# Nanobody variants against a PilZ domain-containing protein from Parasphingorhabdus

Target sequence: MMQRQFKRGDHRVSTRSGVEILSEVREPGFGRVEAMIIDLSLTGFRMRCMTRLSGEKHIFMTLPSFAAIESRICWIESDYYGCEFVHGLHPAVFDHIVSRYPTLKVTGG

Starting nanobody, numbered sequentially rather than by an antibody scheme: QVQLQESGGGLVQAGGSLRVSCAASGRPLSTYSVAWFRQAPGKEREFLAAMAWSGRTHYGDSVRGRFTISRDYAKNSVDLQLDGLRPEDTAVYYCAAHSRSYIALYAELYAYWGQGTQVTVSS

The predicted pose of the binder on its target:
């Protein structure tokens, strides 16, 4: 599969760039680490994580007040990780996240 | 545009070492992110190691500490040193590249591939 990119849609109302949301990421065998979620779409997210993640196993990303979301790391650049949701994200769950975190950058789908 | 060719495969005893090399023609490999994958018969391709064009490296858990990726600008190659080899490391080793600055962890994200070099580890 081609690597998924977080892109602005033609009709999307942009959130503020650079706003990051502190989350928790668990990689099985490595415990839980903090990561900053940079942007989000229906299919995935981009995060900055100062702890090196291997990406061999699915990760579980947890935004505060939300259940953990099974994800996988698709690409790595420096301390940035491009991730996709393994099972996708139900639009209602996506809308709830955006409502709870109105400053989070949202990319089109 | 870039053409990749692996070399350095062969037969080696368990516990031994081997160096596989990915030489490129057409373009400098320093302008690509390069990864090594392997595939044993009946298995999916497995990510081993990669080097972004910046020189930053990343290793899969199964090979971290045993394999070392490096770049040779004079030979226009990206090499993988295979140490502490085990029979389970027997596979065809593939070099792959893409023109983006990031390291991709899935084979489908790489545009250019070599033909592979066989590594066989006897007990």
């Amino acid at each position: 599969m081609m690597q998924r990119q977080f892109k602005r849609g033609d009709h999307r109302v942009s959130t503020r760039s650079g706003v990051e949301i502190l989350s928790e990421v668990r990689e099985p065998g490595f415990g839980r680490v903090e990561a900053m979620i940079i942007d989000l779409s229906l299919t995935g997210f981009r995060m900055r994580c100062m702890t090196r993640l291997s990406g061999e196993k699915h990760i579980f990303m947890t935004l505060p007040s939300f259940a953990a979301i099974e994800s996988r790391i698709c690409w790595i650049e420096s301390d940035y990780y491009g991730c996709e949701f393994v099972h996708g994200l139900h639009p209602a769950v996506f809308d709830h996240i955006v409502s709870r975190y109105p400053t989070l950058k949202v990319t089109g789908g | 545009q870039v053409q990749l060719q692996e070399s350095g495969g062969g037969l080696v005893q368990a516990g031994g070492s081997l160096r596989v090399s990915c030489a490129a023609s057409g373009r400098p490999l320093s302008t690509y992110s390069v990864a090594w994958f392997r595939q044993a018969p009946g298995k999916e391709r497995e990510f081993l190691a990669a080097m972004a064009w910046s020189g930053r490296t990343h290793y899969g858990d199964s090979v971290r500490g045993r394999f070392t990726i490096s770049r040779d600008y004079a030979k226009n190659s990206v090499d993988l040193q295979l140490d502490g080899l085990r029979p389970e490391d027997t596979a065809v080793y593939y070099c792959a590249a893409h023109s983006r600055s990031y390291i991709a962890l899935y084979a489908e994200l790489y545009a250019y591939w070599g033909q592979g070099t066989q590594v066989t580890v006897s007990s």

All structures and outcomes here are computed predictions, not laboratory measurements.

## Variant 1

Q: How would you characterise the impact of the binder substitution L105W on the bound state?

A: The bound state is predicted to be destabilised. In the starting design, L105 of CDR3 rests against the target's G55, I73 and I76, and its backbone hydrogen-bonds to that of target strand residue C74. With tryptophan there is no reliable pose, perhaps because the large rings do not fit. The starting design remains the running best.

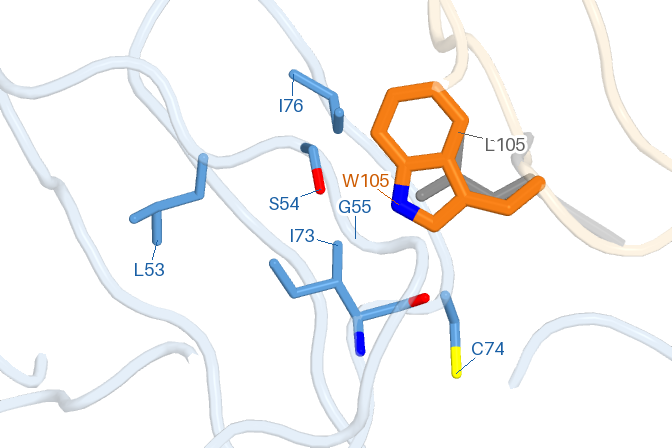
L105W overlaid on the earlier pose near target G55, I73 and I76, with the old side chain gray, the new one orange and target residues blue. Throughout, dashed lines are the polar contacts of just the one model drawn; the text counts only contacts that most of the models share.

## Variant 2

Q: What happens to binding in the Y102V, A104G variant?

A: It likely goes down. In CDR3, Y102 lies against the target's W75 and E77, while A104 only grazes target C74 and W75. The variant cannot be placed confidently. Valine offers less surface than tyrosine and glycine may loosen the loop, but the two effects cannot be separated. Neither substitution is kept.

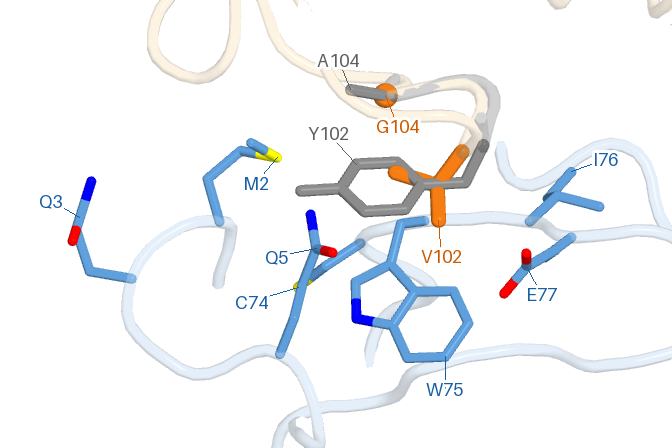
Y102V and A104G beside target C74, W75, I76 and E77.

## Variant 3

Q: Would Y102L hurt how this binder sticks to the target?

A: Yes, it's predicted to hurt, and the tyrosine stays. This substitution alone leaves the pose uncertain. Leucine is hydrophobic, but it lacks the flat ring that tyrosine sets against target W75 and E77, which suggests that hydrophobicity alone is not enough here.

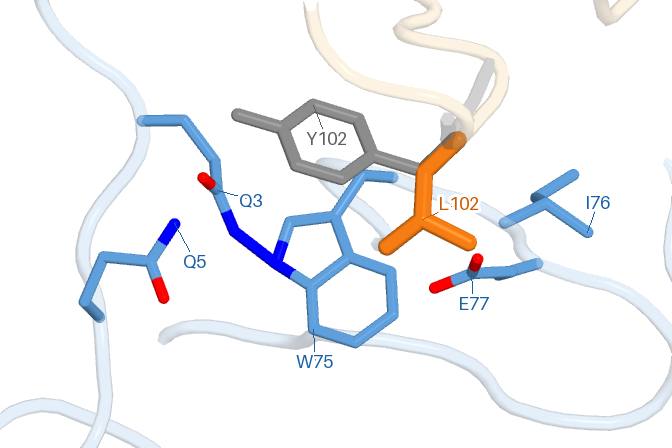
Y102L overlaid on the earlier pose near target W75, I76 and E77.

## Variant 4

Q: Does combining S101N and Y106Q make this nanobody a weaker binder?

A: Yes, it is predicted to be weaker, so both are dropped. In CDR3, S101 hydrogen-bonds to the target's E77, and Y106 leans on target R72 and C74. No dependable pose emerges for the variant. Asparagine could upset the hydrogen-bond geometry, or glutamine could cover the strand less well than a ring.

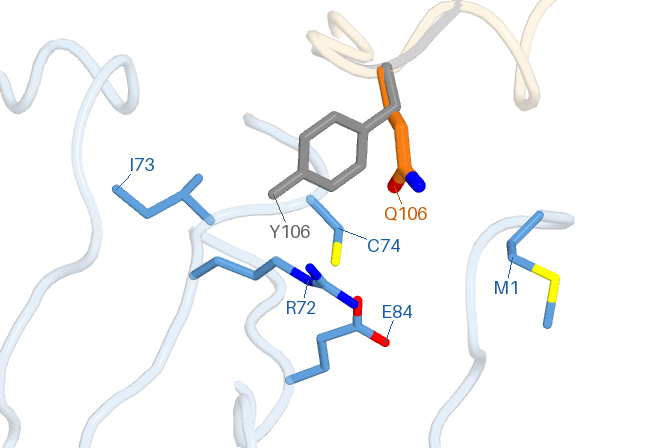
Y106Q overlaid on the earlier pose near target R72, C74 and E84.

## Variant 5

Q: How do S101I and I103R together affect the bound state?

A: They are predicted to destabilise it and are discarded. Isoleucine has no hydroxyl to reproduce the bond from binder S101 to target E77. I103, also in CDR3, pairs its backbone with that of target I76. Arginine could in principle do the same, though it may favor strand geometry less. The new pose is too uncertain to show which matters.

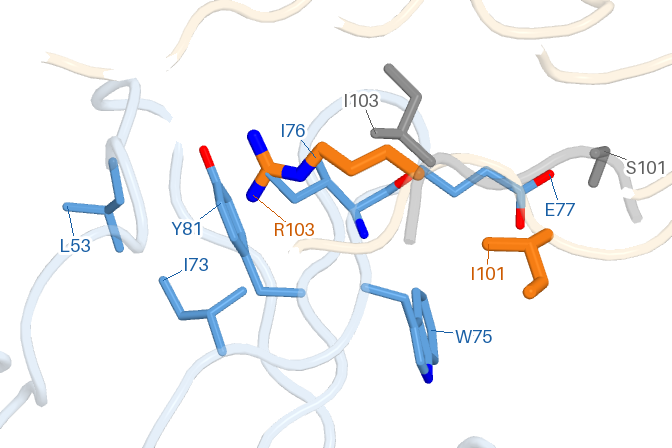
S101I and I103R overlaid on the earlier pose near target W75, I76 and E77.

## Variant 6

Q: What happens to binding in the Y59F, Y106D variant?

A: It likely drops, leaving the running best unchanged. Binder Y59, in CDR2, has no lasting contact with the target, whereas Y106 touches target R72 and C74. The model finds no convincing pose for the variant. Aspartate is short and may be repelled by the nearby target E84, although a contribution from Y59F cannot be excluded.

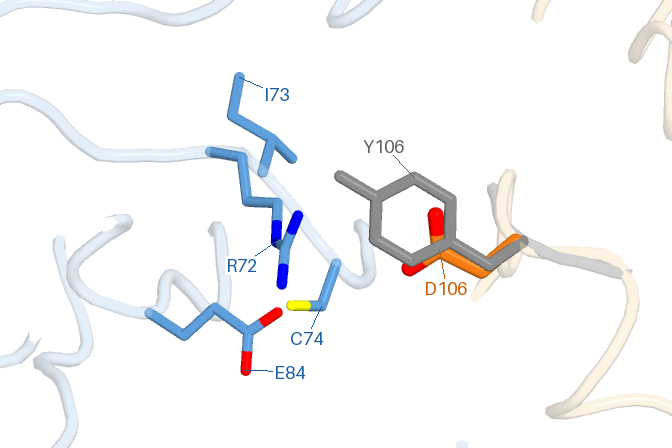
Y106D overlaid on the earlier pose near target R72, C74 and E84.

## Variant 7

Q: Would H58D hurt how this binder sticks to the target?

A: Yes, the prediction is that it hurts, so histidine is retained. H58 in CDR2 hydrogen-bonds to the backbone of target loop residue S54 and nestles against S54 and I76. With aspartate, the binder has no well-defined placement. A small, charged side chain probably cannot replace a ring that both donates a hydrogen bond and covers hydrophobic surface.

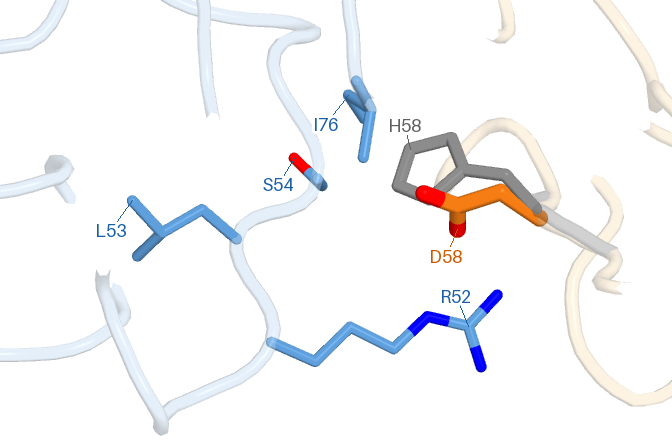
H58D overlaid on the earlier pose near target R52, S54 and I76.

## Variant 8

Q: Do Y59E and Y106Q make this nanobody a weaker binder?

A: Yes, weaker by prediction, and neither is adopted. Binder Y59 has no steady target contact to lose, but Y106 has its contacts with target R72 and C74. The pose again becomes unreliable. Y106Q is shared with variant 4, which casts suspicion on glutamine, although each variant carries another substitution too.

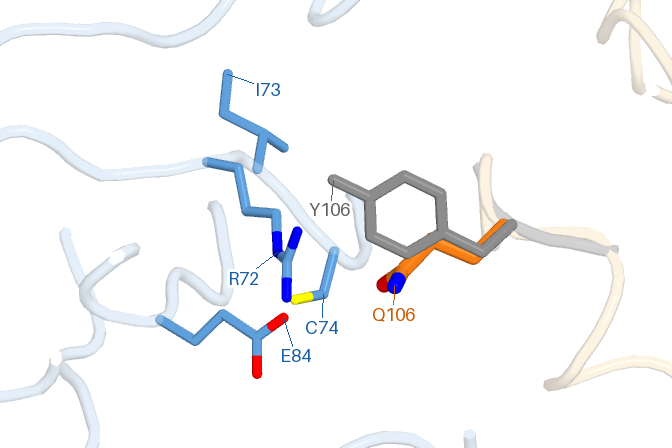
Y106Q overlaid on the earlier pose beside target R72, I73, C74 and E84.

## Variant 9

Q: How would you characterise the impact of S101T and A104G on the bound state?

A: It is destabilised in the model, and the pair is set aside. Threonine retains the hydroxyl that binder S101 offers target E77, and A104 only brushes target C74 and W75, yet no trustworthy pose results. The contacts do not readily explain this. Threonine's extra methyl or glycine's flexibility might disturb CDR3.

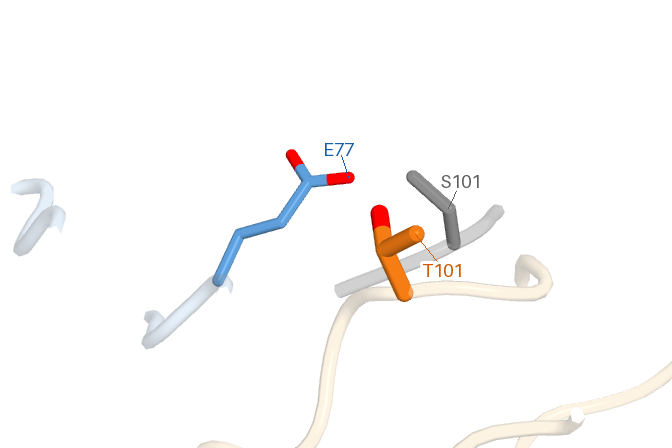
S101T overlaid on the earlier pose near target E77.

## Variant 10

Q: What happens to binding in the L105S variant?

A: It likely goes down, so leucine stays. Serine could still pair its backbone with target C74, but it is too small and polar to cover target I73 and I76 as leucine does, and the pose is unresolved. Alongside L105W, this suggests a site that wants a hydrophobic side chain of moderate size.

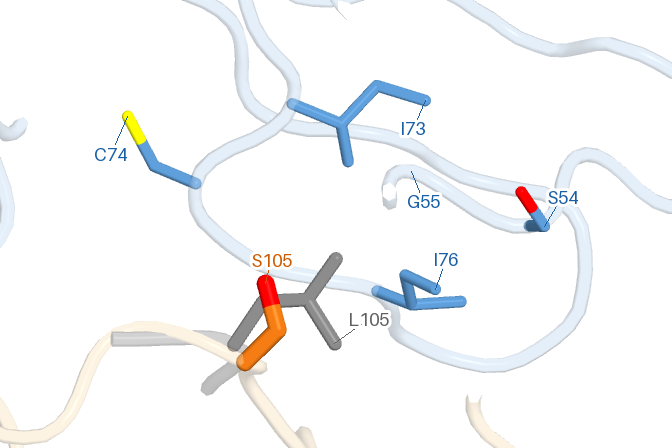
L105S overlaid on the earlier pose near target G55, I73, C74 and I76.

## Variant 11

Q: Would Y106R with A111D hurt how this binder sticks to the target?

A: No, the pair is predicted to help, and this variant becomes the running best. Binder R106 keeps tyrosine's contacts with target R72 and C74 and adds a salt bridge to target E84, despite lying near the like-charged R72. CDR3 position 111 makes no steady target contact before or after. Arginine's reach and charge offer a plausible explanation, but A111D may also contribute.

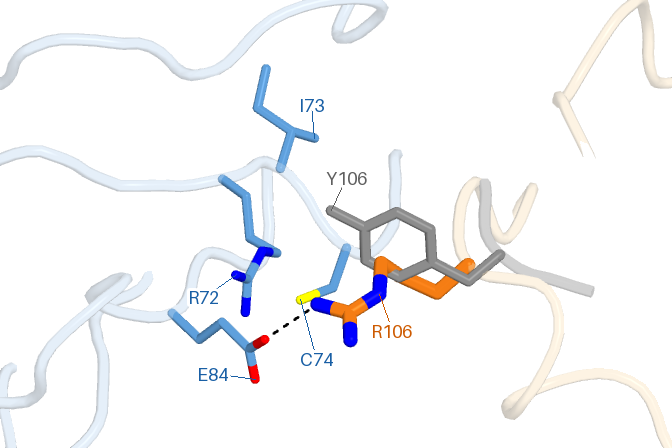
Y106R beside target R72, C74 and E84.

## Variant 12

Q: Do L105P and R106K make the running best a weaker binder?

A: Yes, it is predicted to be much weaker, with no credible pose, and both are rejected. Proline lacks the backbone NH used in strand pairing, which probably disrupts the link from binder position 105 to target C74. Lysine keeps the charge that attracts target E84 but loses arginine's flat end group. Their separate costs are unknown.

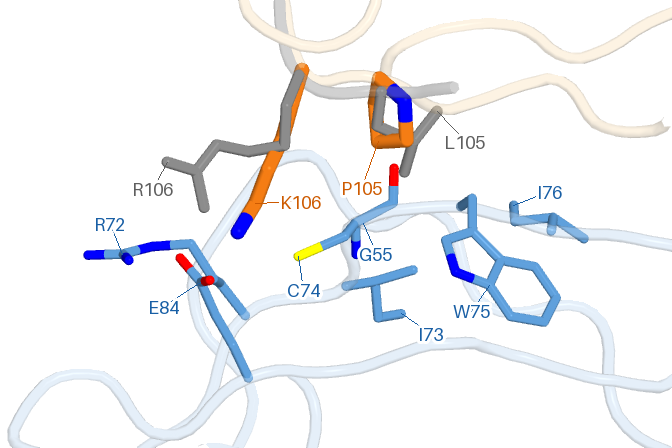
L105P and R106K overlaid on the earlier pose near target R72, I73, C74 and E84.

## Variant 13

Q: What is the impact of L105K on the bound state?

A: The bound state is predicted to be strongly destabilised, so the running best stands. Lysine brings a charge to where leucine meets target G55, I73 and I76, and the model cannot settle on a pose. Shielding that charge from water is probably costly, consistent with a need for a fitted, nonpolar side chain.

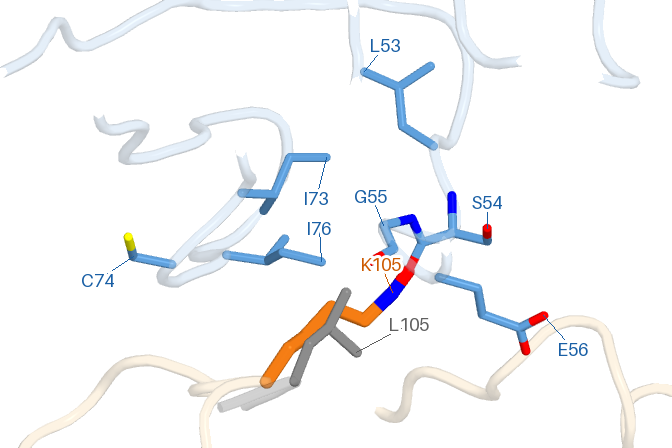
L105K near target G55, E56, I73 and I76.

## Variant 14

Q: What happens to binding in the I103Y, L105Q variant?

A: It likely falls sharply, and neither substitution is carried forward. Binder I103 and L105 pair their backbones with target I76 and C74, respectively, and the variant has no secure placement. Glutamine puts a polar amide at leucine's hydrophobic site, while tyrosine adds bulk at 103. Either could unsettle the pairing.

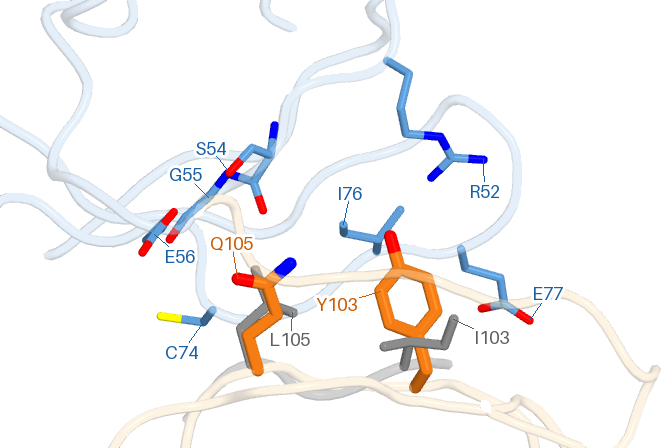
I103Y and L105Q overlaid on the earlier pose near target G55, C74 and I76.

## Variant 15

Q: Would L105F with R106E hurt how this binder sticks to the target?

A: Yes, it's predicted to hurt badly, so both are left behind. No reliable pose remains. Phenylalanine may be too broad for leucine's place against target I73 and I76. Glutamate could attract target R72, but it would repel target E84, the salt-bridge partner of binder R106. Neither substitution can be blamed alone.

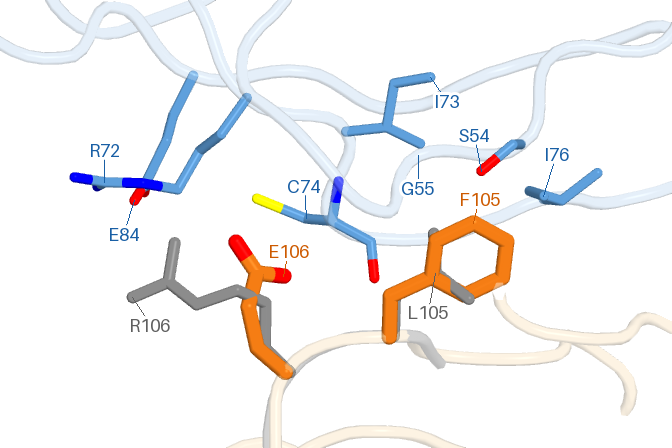
L105F and R106E overlaid on the earlier pose near target R72, I73, I76 and E84.

## Variant 16

Q: Does W53P make this nanobody a weaker binder?

A: No, it is predicted to be a stronger one, and it becomes the running best. Neither tryptophan nor proline at this CDR2 position touches the target consistently, and elsewhere the binder's framework residue D61 loses contact with target F30. The contacts do not account for the gain. Proline may help by stiffening CDR2.

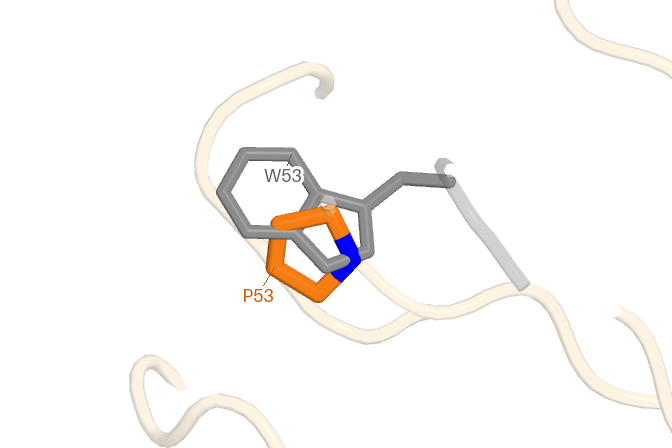
W53P, with no target residue close enough to be drawn.

## Variant 17

Q: How would you characterise the impact of R56N and Y59S on the bound state?

A: The bound state is predicted to be stabilised, giving a new running best. In CDR2, R56 touches target S78 and hydrogen-bonds to its backbone, but also sits near the positively charged target R52. N56 has no steady target contact, nor does binder position 59 in either form.

Elsewhere, binder D61 regains contact with target F30, and binder T57 loses a backbone hydrogen bond to target R52. Relief of charge repulsion may outweigh the lost bonds, though Y59S could share the credit.

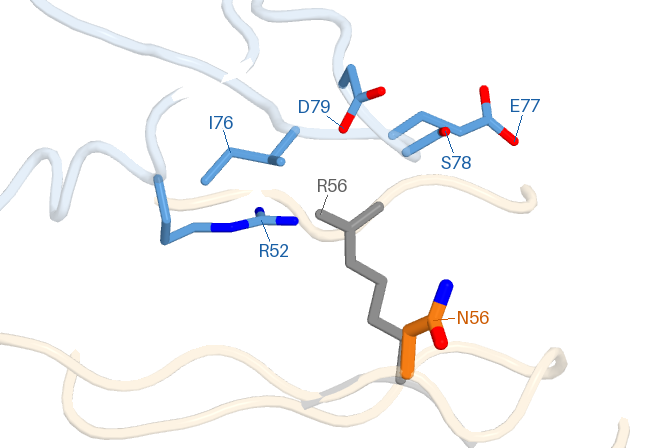
R56N near target R52, E77, S78 and D79.

## Variant 18

Q: What happens to binding in the R100H, R106N variant?

A: It likely goes down a great deal, and the running best is kept. CDR3 position 100 has no steady target contact with either residue. In the running best, R106 lies against target R72 and C74, though it no longer shows the salt bridge to target E84. N106 reaches only C74. Losing contact with R72 may cost more than removing the repulsion gains, but an indirect effect of R100H is also possible.

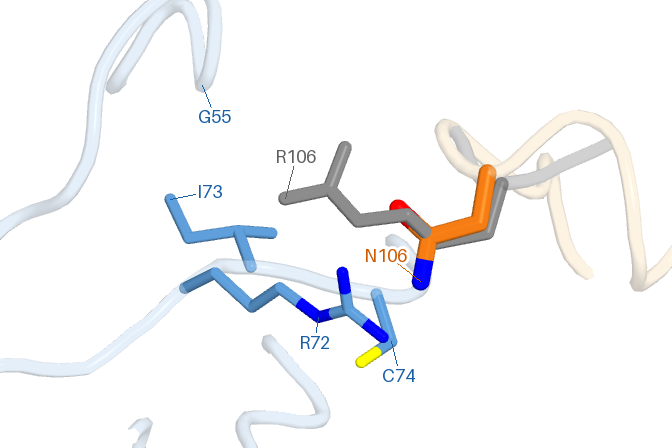
R106N beside target R72, I73 and C74.

## The overall best design

Variant 17 is the overall best, carrying W53P, R56N, Y59S, Y106R and A111D. It is predicted to bind far better than the starting design, with a confidently modelled interface.

Final sequence: QVQLQESGGGLVQAGGSLRVSCAASGRPLSTYSVAWFRQAPGKEREFLAAMAPSGNTHSGDSVRGRFTISRDYAKNSVDLQLDGLRPEDTAVYYCAAHSRSYIALRAELYDYWGQGTQVTVSS

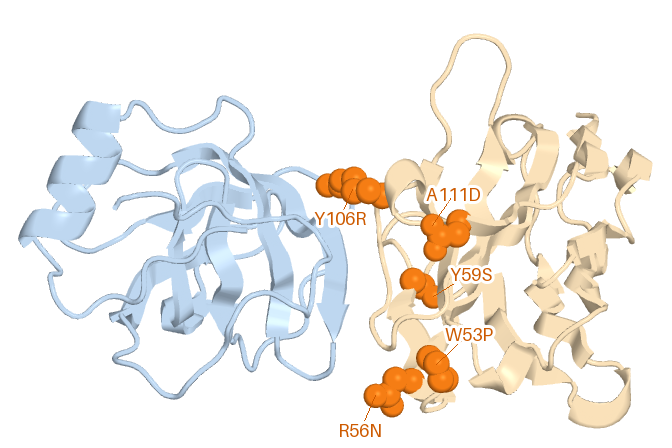
The whole final complex, with the target pale blue, the binder pale orange and side chains that differ from the start as orange spheres.

## What this target wants from a binder

The predictions favor a CDR3 that runs along the target strand from R72 to E77, with binder I103 and L105 pairing backbone to backbone with target I76 and C74. Position 105 appears to need a medium-sized hydrophobic side chain, since tryptophan, serine and lysine each fare worse than leucine. Position 102 favors tyrosine over leucine against target W75 and E77, and binder L109 adds contact with target C74.

With less certainty, because these positions change only in combinations, the predictions favor serine at 101 to hydrogen-bond with target E77, and arginine at 106 to lie along target R72 and C74. The salt bridge to target E84 is absent from the final model, so arginine's length and shape may matter as much as its charge.

At the neighbouring target loop, the models favor histidine at binder 58, against target R52, S54 and I76. Binder framework residues D61 and S62 add hydrogen bonds, both to target E56 and D61 also to S54. Proline at 53 is favored without any steady target contact, and a neutral residue at 56 may suit the nearby target R52.

The predictions argue against bulky, polar or charged residues at binder 105, aspartate at 58, loss of the ring at 102 and, more tentatively, glycine at 104 or short or acidic side chains at 106.